Designing a minibinder for a Vibrio Sel1 repeat protein

The target is a Sel1 repeat family protein from Vibrio, or possibly one domain of it. The site of interest is mostly helical, with some loop residues.

Target sequence: MQNLYFLFLVLFVSACSENEKNIAKLSGNSLSNAESVVSTHELYAEANELYEQGRISDAVTKLEVAVERGNEYGRELLGLILLREPSVQNIARGFSLMSDAAQGGLASAQFYLGSCLYDDGCYLPENKTLSAYYLSQAFENGEMGAEMLLGFLDDELGEVKLSPKEFESMLEQYKNNL

Starting binder, 68 residues long: MKESREELLKLFYNWAVKYGKLKDKKEVVKFLREFAADPKNRKIRGYSEQFLKYVEKMKEVADELEKE

The two are predicted to dock like this:
């Protein structure tokens, strides 16, 4: 017997996403057919399994193809691996891939970057203003743990407000200094 | 961690109340323990090591809350 609260949550998410009904349009014109999309998702799933097995270089090889074909989750995972795995580490590229995934709306990528920028974690220089922005986005997109770190940031910085244009400018400057 | 135990207690309590819509300390203690014990919250790829340190602290904070 299904939990009615889960059914309501699913319905609310679906109704709230009506204003986001262009998600398919955001990816639509870049894809040639449904078979190509399925193949790209299979590459991501295979890479994820390889990474969980500790086969990092093999995972990266598959993720490079998935990213080339436009897989957003592949972009996030490749970014994460390039940030944290010494054998293939590339900080500037890893940040660029992860920030692209975060700008695409992946709450997990937003939370990861917000947490990393909170202090000098993840081999990334600290930037608490960008941290607060990313954590706020992650919280709005369902990452409830993000509010915990926002509480610490509110005590330190006060409320941080950035327009989308100001955020994009700070992000580009941050990238250029990596 | 740079936060004192008292600061962590207040922040975790307030977070649990706000996130979980919880009514009292008994519910907050239960929530913090369940969150910290859930393998999903300890093995989720994408969590920074900083956030995972806070998850590891939640059980200790819940134990302190229960004693008060």
């Amino acid at each position: 017997m299904q939990n009615l609260y889960f059914l309501f949550l699913v319905l609310f998410v679906s109704a709230c996403s009506e204003n986001e009904k262009n998600i398919a349009k955001l990816s639509g014109n870049s894809l040639s057919n449904a078979e190509s999309v399925v193949s790209t998702h299979e590459l991501y799933a295979e890479a994820n399994e390889l990474y969980e097995q500790g086969r990092i270089s093999d995972a990266v090889t598959k993720l490079e193809v998935a990213v080339e074909r436009g897989n957003e989750y592949g972009r996030e995972l490749l970014g994460l691996i390039l940030l944290r795995e010494p054998s293939v580490q590339n900080i500037a590229r890893g940040f660029s891939l992860m920030s692209d995934a975060a700008q695409g709306g992946l709450a997990s990528a937003q939370f990861y970057l917000g947490s990393c920028l909170y202090d000098d974690g993840c081999y990334l220089p600290e930037n608490k203003t960008l941290s607060a922005y990313y954590l706020s986005q992650a919280f709005e997109n369902g990452e409830m743990g993000a509010e915990m770190l926002l509480g610490f940031l509110d005590d330190e910085l006060g409320e941080v407000k950035l327009s989308p244009k100001e955020f994009e400018s700070m992000l580009e400057q941050y990238k250029n200094n990596l | 961690m740079k936060e004192s135990r008292e600061e962590l207690l207040k922040l975790f309590y307030n977070w649990a109340v706000k996130y979980g819509k919880l009514k009292d300390k008994k519910e907050v203690v239960k929530f913090l323990r369940e969150f910290a014990a859930d393998p999903k919250n300890r093995k989720i790829r994408g969590y920074s090591e900083q956030f995972l340190k806070y998850v590891e602290k939640m059980k200790e904070v819940a134990d302190e809350l229960e004693k008060e």

Every structure and binding outcome here is computed, not measured. Each variant is made from the best design so far, called the parent sequence, and compared with it. All swaps are in the binder.

1. Lysine 18 to glutamine in helix 1 comes with glutamine 50 to histidine in helix 3. The starting binder has no reliable placement on the target, so neither old residue has known contacts. In which direction do these swaps push predicted binding? Downward. The variant cannot be placed either, leaving the decline unexplained.

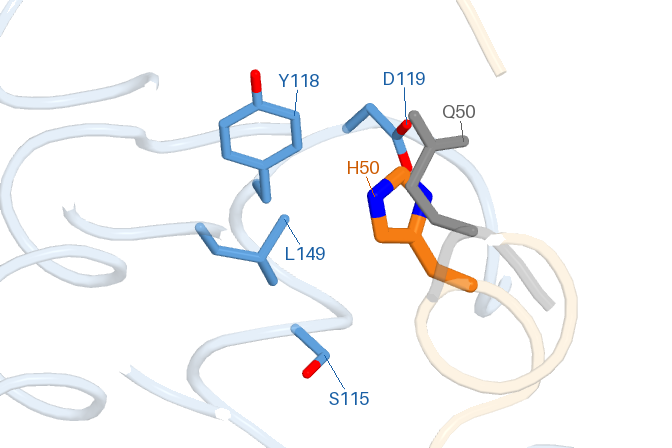
Glutamine 50 to histidine, with the old side chain gray, the new one orange, and target Ser115, Tyr118, Asp119 and Leu149 blue. Only one of the repeated predictions is pictured each time, with dashes for its possible hydrogen bonds; the text goes by what most predictions agree on, which may be fewer bonds.

2. Arginine 45 to phenylalanine in a loop accompanies tyrosine 54 to leucine in helix 3, again without known contacts. How should this variant rank against the parent sequence in modelled binding? Below it. A positive charge and a hydroxyl are gone, but no dependable pose shows whether either matters.

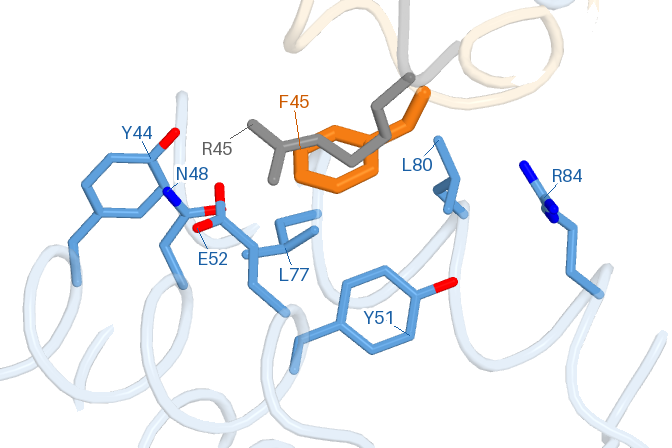
Arginine 45 to phenylalanine, with target Asn48, Tyr51 and Glu52.

3. Arginine 45 to methionine is paired with methionine 58 to valine in helix 3 of the same unplaced binder. Is predicted binding better, or not? It is worse. The pose remains uncertain, so neither swap can be singled out, and the starting design stays.

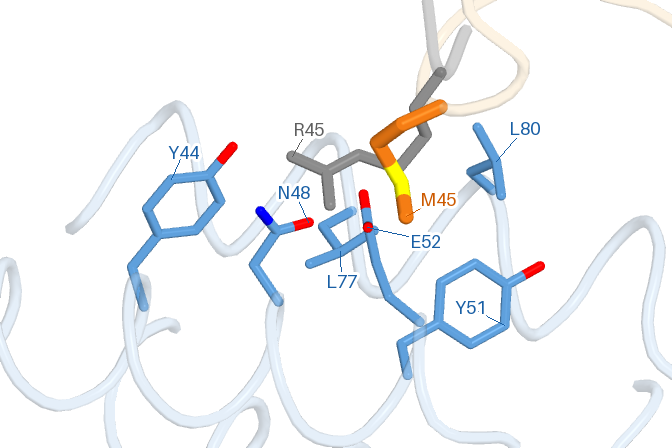
Arginine 45 to methionine, with target Asn48, Tyr51 and Leu77.

4. Tryptophan 15 to phenylalanine in helix 1 joins asparagine 41 to phenylalanine in a loop, where neither old residue has an identifiable partner. Do these swaps compromise predicted binding? No, they improve it. The binder now takes a definite pose, with its Phe15 against target Met144, while its Phe41 makes no lasting contact. The smaller ring at 15 may fit more easily, though either swap could be responsible. Both carry forward.

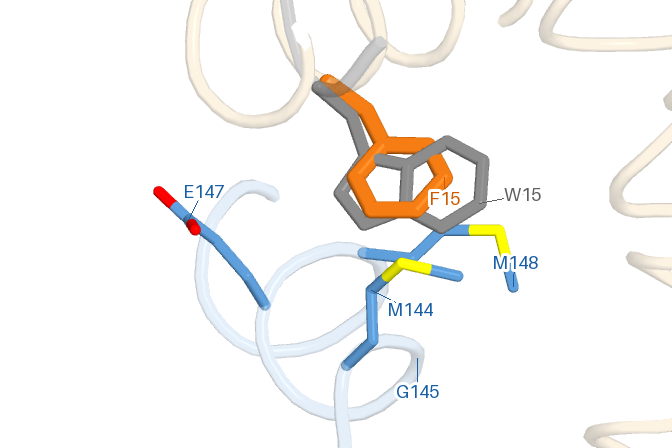
Tryptophan 15 to phenylalanine, with target Met144, Glu147 and Met148.

5. Serine 48 to arginine replaces a loop residue that hydrogen bonds to target Ser115. True or false: this boosts predicted affinity? False; it falls sharply, and the pose becomes unreliable. Arginine is probably too bulky for a spot that accommodates serine.

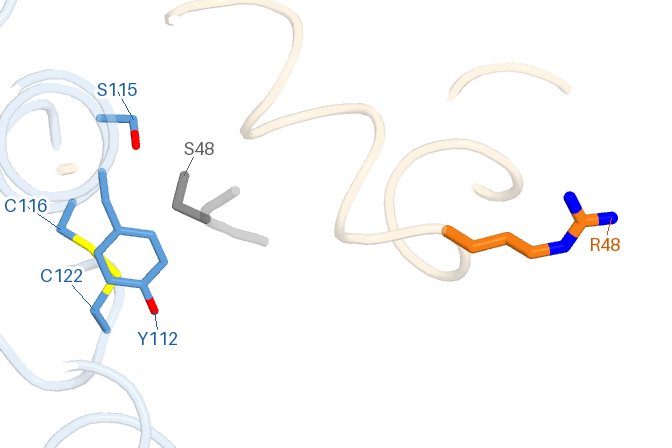
Serine 48 to arginine, laid onto the earlier pose, with target Tyr112 and Ser115.

6. Lysine 18 to tyrosine changes a helix 1 residue that lies against target Glu147 and forms a salt bridge with it. Which way does modelled binding move? Downward, and the binder loses its clear placement. A neutral ring likely suits this acidic surface less well than a flexible, positive side chain.

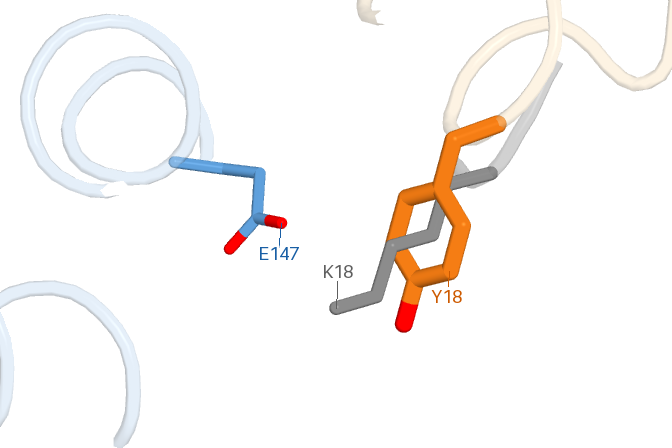
Lysine 18 to tyrosine, with target Glu147.

7. Glutamate 3 to histidine alters a loop residue that hydrogen bonds to target Tyr118 and touches target Phe152. Where should this variant rank in predicted binding? Far above the parent sequence, which it replaces. Binder His3 rests on target Tyr118 and hydrogen bonds to both it and target Glu156. Removing a negative charge near that glutamate plausibly relieves repulsion. Elsewhere, binder Lys2 gains a salt bridge to target Asp120, binder Asn14 a hydrogen bond to target Asp155, and binder Phe35 contact with target Glu147. Binder Lys18 loses its bridge, and binder Tyr19 leaves target Phe139 and Met144.

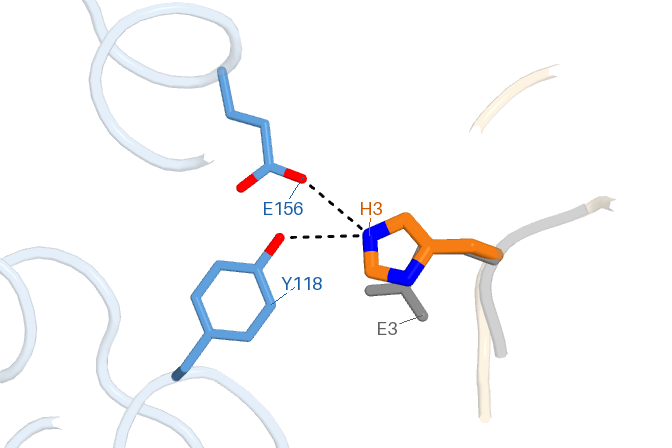
Glutamate 3 to histidine, the old binder laid onto the new pose, with target Tyr118 and Glu156.

8. Tyrosine 47 to asparagine changes a loop residue that leans on target Phe111. Does this compromise computed binding? Yes, severely, and no trustworthy pose remains. A short polar amide is probably a poor partner for that hydrophobic ring.

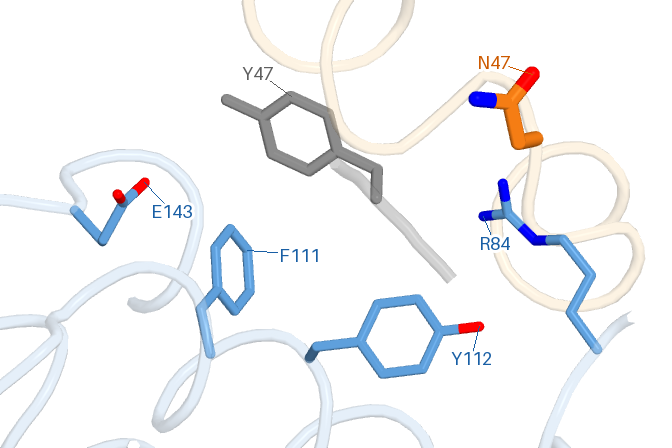
Tyrosine 47 to asparagine, laid onto the earlier pose, with target Arg84 and Phe111.

9. Phenylalanine 15 to glutamate comes with lysine 43 to serine. The ring lies against target Glu147 and Met148, while the loop lysine has no steady partner. True or false: expected affinity rises? False; it drops steeply, and the binder cannot be placed. Putting a negative charge beside target Glu147 in place of a packing ring is the likelier cause, though it is not tested alone.

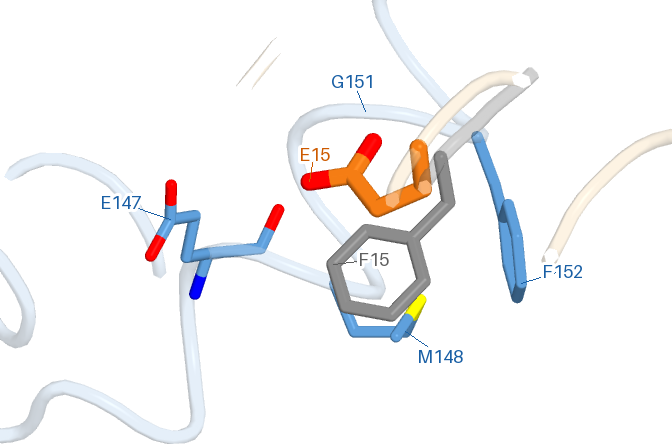
Phenylalanine 15 to glutamate, with target Glu147 and Met148.

10. Isoleucine 44 to valine trims a loop residue with no consistent target contact. Is predicted binding better, or not? Not better; about the same. The valine only grazes target Arg84, so the missing carbon probably matters little. The parent sequence keeps isoleucine.

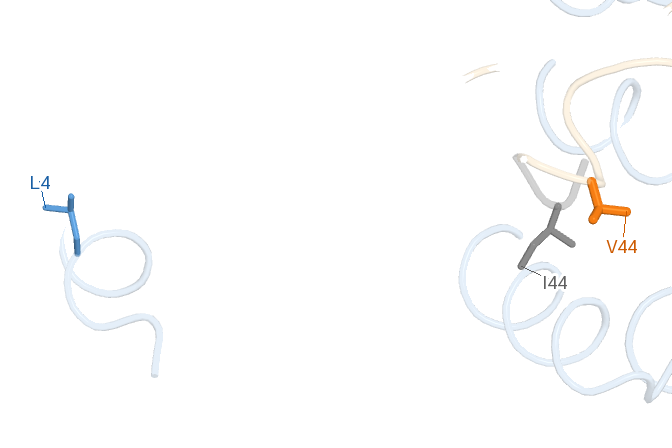
Isoleucine 44 to valine, with target Leu4.

11. Phenylalanine 35 to leucine changes a helix 2 residue covering target Gly145, Glu147 and Met148. In which direction does this push modelled binding? Far downward, leaving the pose uncertain. Glycine has no side chain, and the shallow surface it leaves may suit a broad, flat ring better than a smaller, branched group.

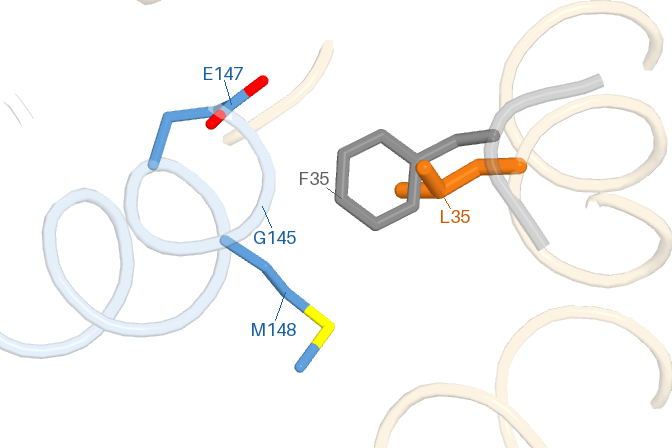
Phenylalanine 35 to leucine, laid onto the earlier pose, with target Gly145, Glu147 and Met148.

12. Phenylalanine 35 to tryptophan, on that same patch, is paired with lysine 43 to leucine, at a loop position without steady contact. How should this variant rank in predicted binding? Far below the parent sequence. The pose shifts: binder Trp35 touches only target Gly145, and binder Leu43 finds no regular partner. Binder Lys2 loses its bridge to target Asp120, and binder His3 and Leu11 stop packing against target Tyr118 and Asp155, respectively. These losses may explain the fall, but either swap could cause them.

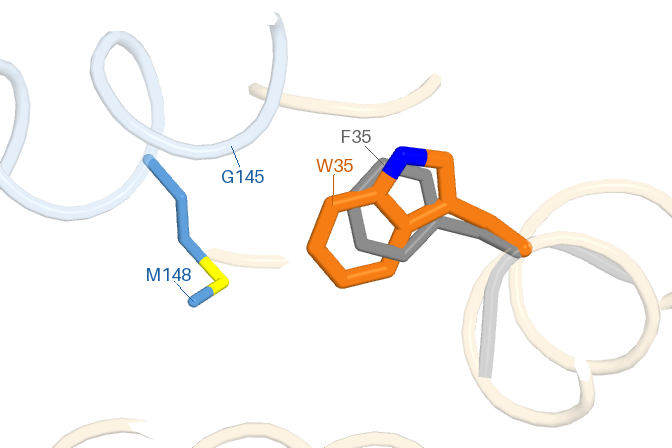
Phenylalanine 35 to tryptophan, the old binder laid onto the new pose, with target Gly145 and Met148.

13. Arginine 45 to alanine accompanies glutamine 50 to glutamate. The arginine hydrogen bonds to target Asn48 and touches target Leu77; the glutamine lies against target Asp119 and Gly121, hydrogen bonding to the aspartate. Is computed binding better afterward? No, it is much worse, with no credible pose. Alanine lacks arginine's reach, and glutamate would likely repel the aspartate, so both may contribute.

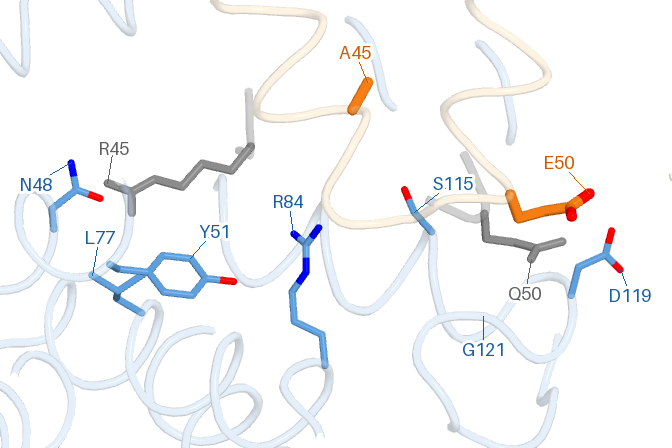
Glutamine 50 to glutamate and arginine 45 to alanine, with target Asn48, Leu77 and Asp119.

14. Serine 48 to isoleucine joins phenylalanine 51 to asparagine in helix 3. The serine touches target Tyr112 and hydrogen bonds to target Ser115, while the ring sits among target Phe111, Gly145, Met148 and Leu149. Does the pair compromise predicted binding? Yes, greatly. Binder Ile48 scarcely meets target Ser115; binder Asn51 hydrogen bonds to that serine but keeps only target Phe111 of the ring's partners. New salt bridges, from binder Glu49 and Lys53 to target Arg84 and Asp119, apparently cannot offset the packing lost here and at binder Phe35 and Gln50. Each swap's share is unknown.

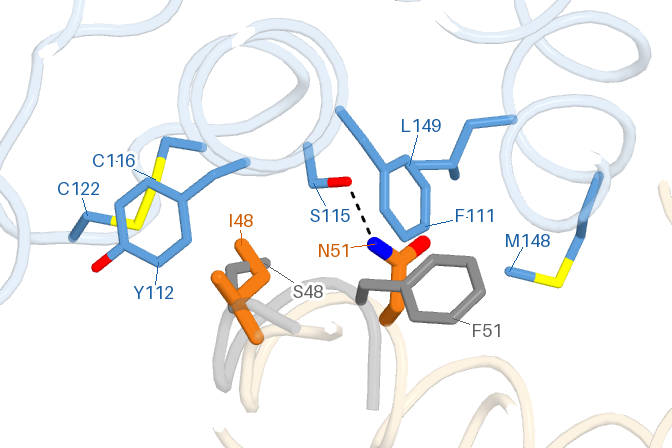
Phenylalanine 51 to asparagine and serine 48 to isoleucine, with target Phe111, Ser115 and Met148.

15. Phenylalanine 35 to tryptophan now comes with tyrosine 47 to leucine. The phenylalanine covers target Gly145, Glu147 and Met148, and the tyrosine meets target Phe111. True or false: these swaps boost predicted affinity? True, and both carry forward. Binder Trp35 keeps the packing and adds a hydrogen bond to target Glu147. Binder Leu47 still touches target Phe111 and makes a backbone hydrogen bond with target Arg84. Binder Arg45 gains a salt bridge to target Glu52, while binder Ser48 loses its bond to target Ser115. Tryptophan's ring NH may help, but variant 12 suggests that the accompanying swap matters.

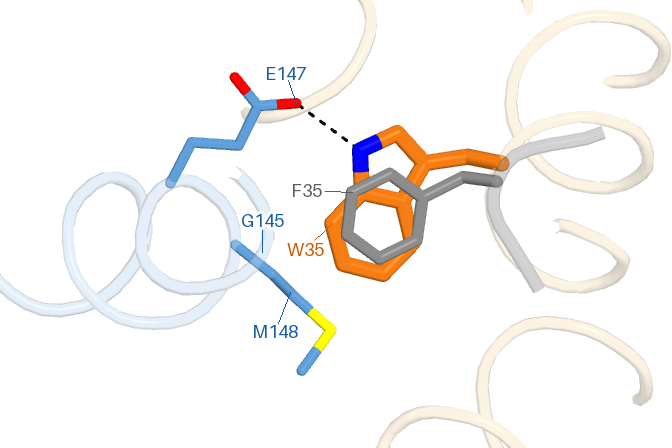
Phenylalanine 35 to tryptophan, with target Gly145, Glu147 and Met148.

16. Phenylalanine 12 to valine in helix 1 is paired with tryptophan 35 to tyrosine. The phenylalanine presses against target Met148 and Phe152, and the tryptophan holds the contacts just described. Which way does expected binding go? Sharply down, and the placement becomes doubtful. Both side chains shrink, so either may leave the surface around target Met148 poorly covered.

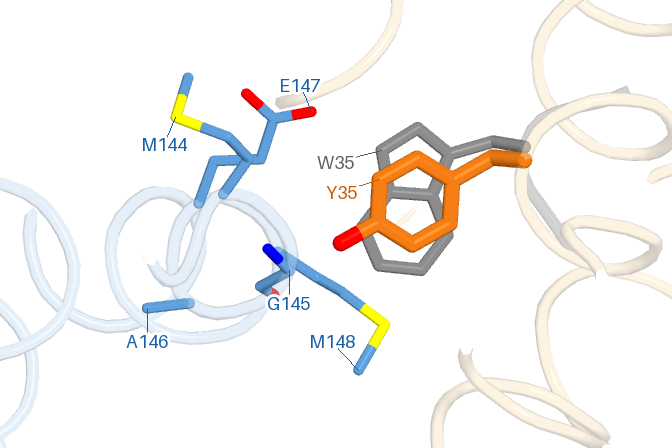
Tryptophan 35 to tyrosine, laid onto the earlier pose, with target Gly145, Glu147 and Met148.

17. Glutamine 50 to leucine and phenylalanine 51 to tyrosine change neighbors in helix 3. The glutamine hydrogen bonds to target Asp119, and the ring contacts target Phe111, Gly145 and Met148. How should this variant rank in modelled binding? Below the parent sequence. Binder Leu50 stays against target Asp119 and Gly121 without the hydrogen bond. Binder Tyr51 keeps the ring's contacts, adds target Leu149 and hydrogen bonds to the backbone of target Gly145. Depriving the aspartate of a partner, or burying a hydroxyl, may outweigh those gains.

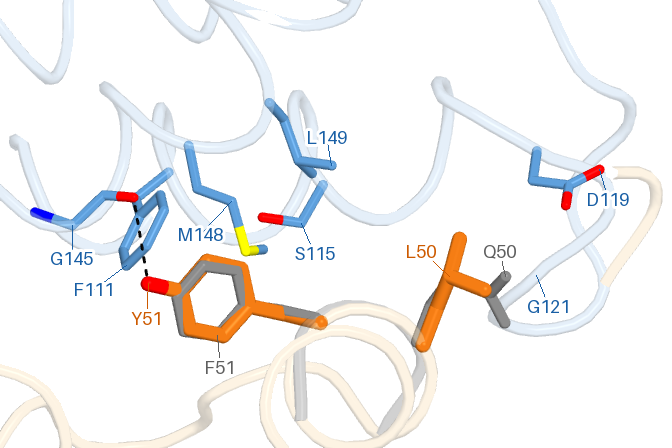
Phenylalanine 51 to tyrosine and glutamine 50 to leucine, with target Asp119, Gly145 and Leu149.

18. Tyrosine 19 to alanine shortens a helix 1 residue resting on target Glu147. Is predicted binding better, or not? Better, yes, and the swap is kept. The alanine hardly reaches that glutamate, but binder Lys18 gains a salt bridge to target Asp155, and binder Lys2 settles against target Asp119. Removing the ring may let helix 1 sit more favorably.

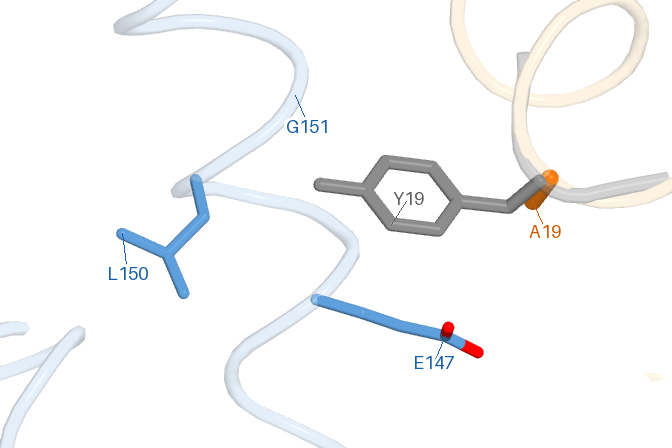
Tyrosine 19 to alanine, with target Glu147, Leu150 and Gly151.

The best design overall is variant 18, which is predicted to bind far better than the start and has a confidently modelled interface. It carries His3, Phe15, Ala19, Trp35, Phe41 and Leu47.

Final sequence: MKHSREELLKLFYNFAVKAGKLKDKKEVVKFLREWAADPKFRKIRGLSEQFLKYVEKMKEVADELEKE

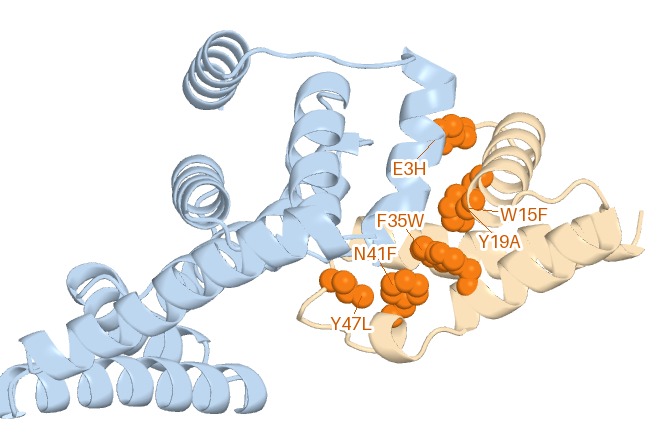
The final complex, with the target pale blue, the binder pale orange and side chains that differ from the start as orange spheres.

The predictions favor a hydrophobic center over target Phe111, Gly145, Met148 and Phe152. The binder supplies it through aromatic Phe12, Phe15, Trp35, Phe51 and Tyr54, supported by Leu11, Phe41, Leu47 and Met58. Binder position 35 seems to need a broad ring, and position 47 a hydrophobic side chain, aromatic or not.

Around that center, the predictions favor positive charges and hydrogen bond donors facing the target's acids. Binder Lys2 pairs with target Asp120 and Glu126, binder Lys18 with target Asp154 and Asp155, and binder Arg45 with target Glu52. Binder His3, Asn14 and Gln50 hydrogen bond to target Glu156, Asp155 and Asp119, respectively. Small residues fare best at binder positions 19 and 48.

The predictions disfavor glutamate at binder positions 3, 15 and 50, asparagine at 47 and 51, and smaller side chains at 12 and 35, although several of these lessons rest on paired swaps. New polar contacts are not expected to make up for stripping the hydrophobic center.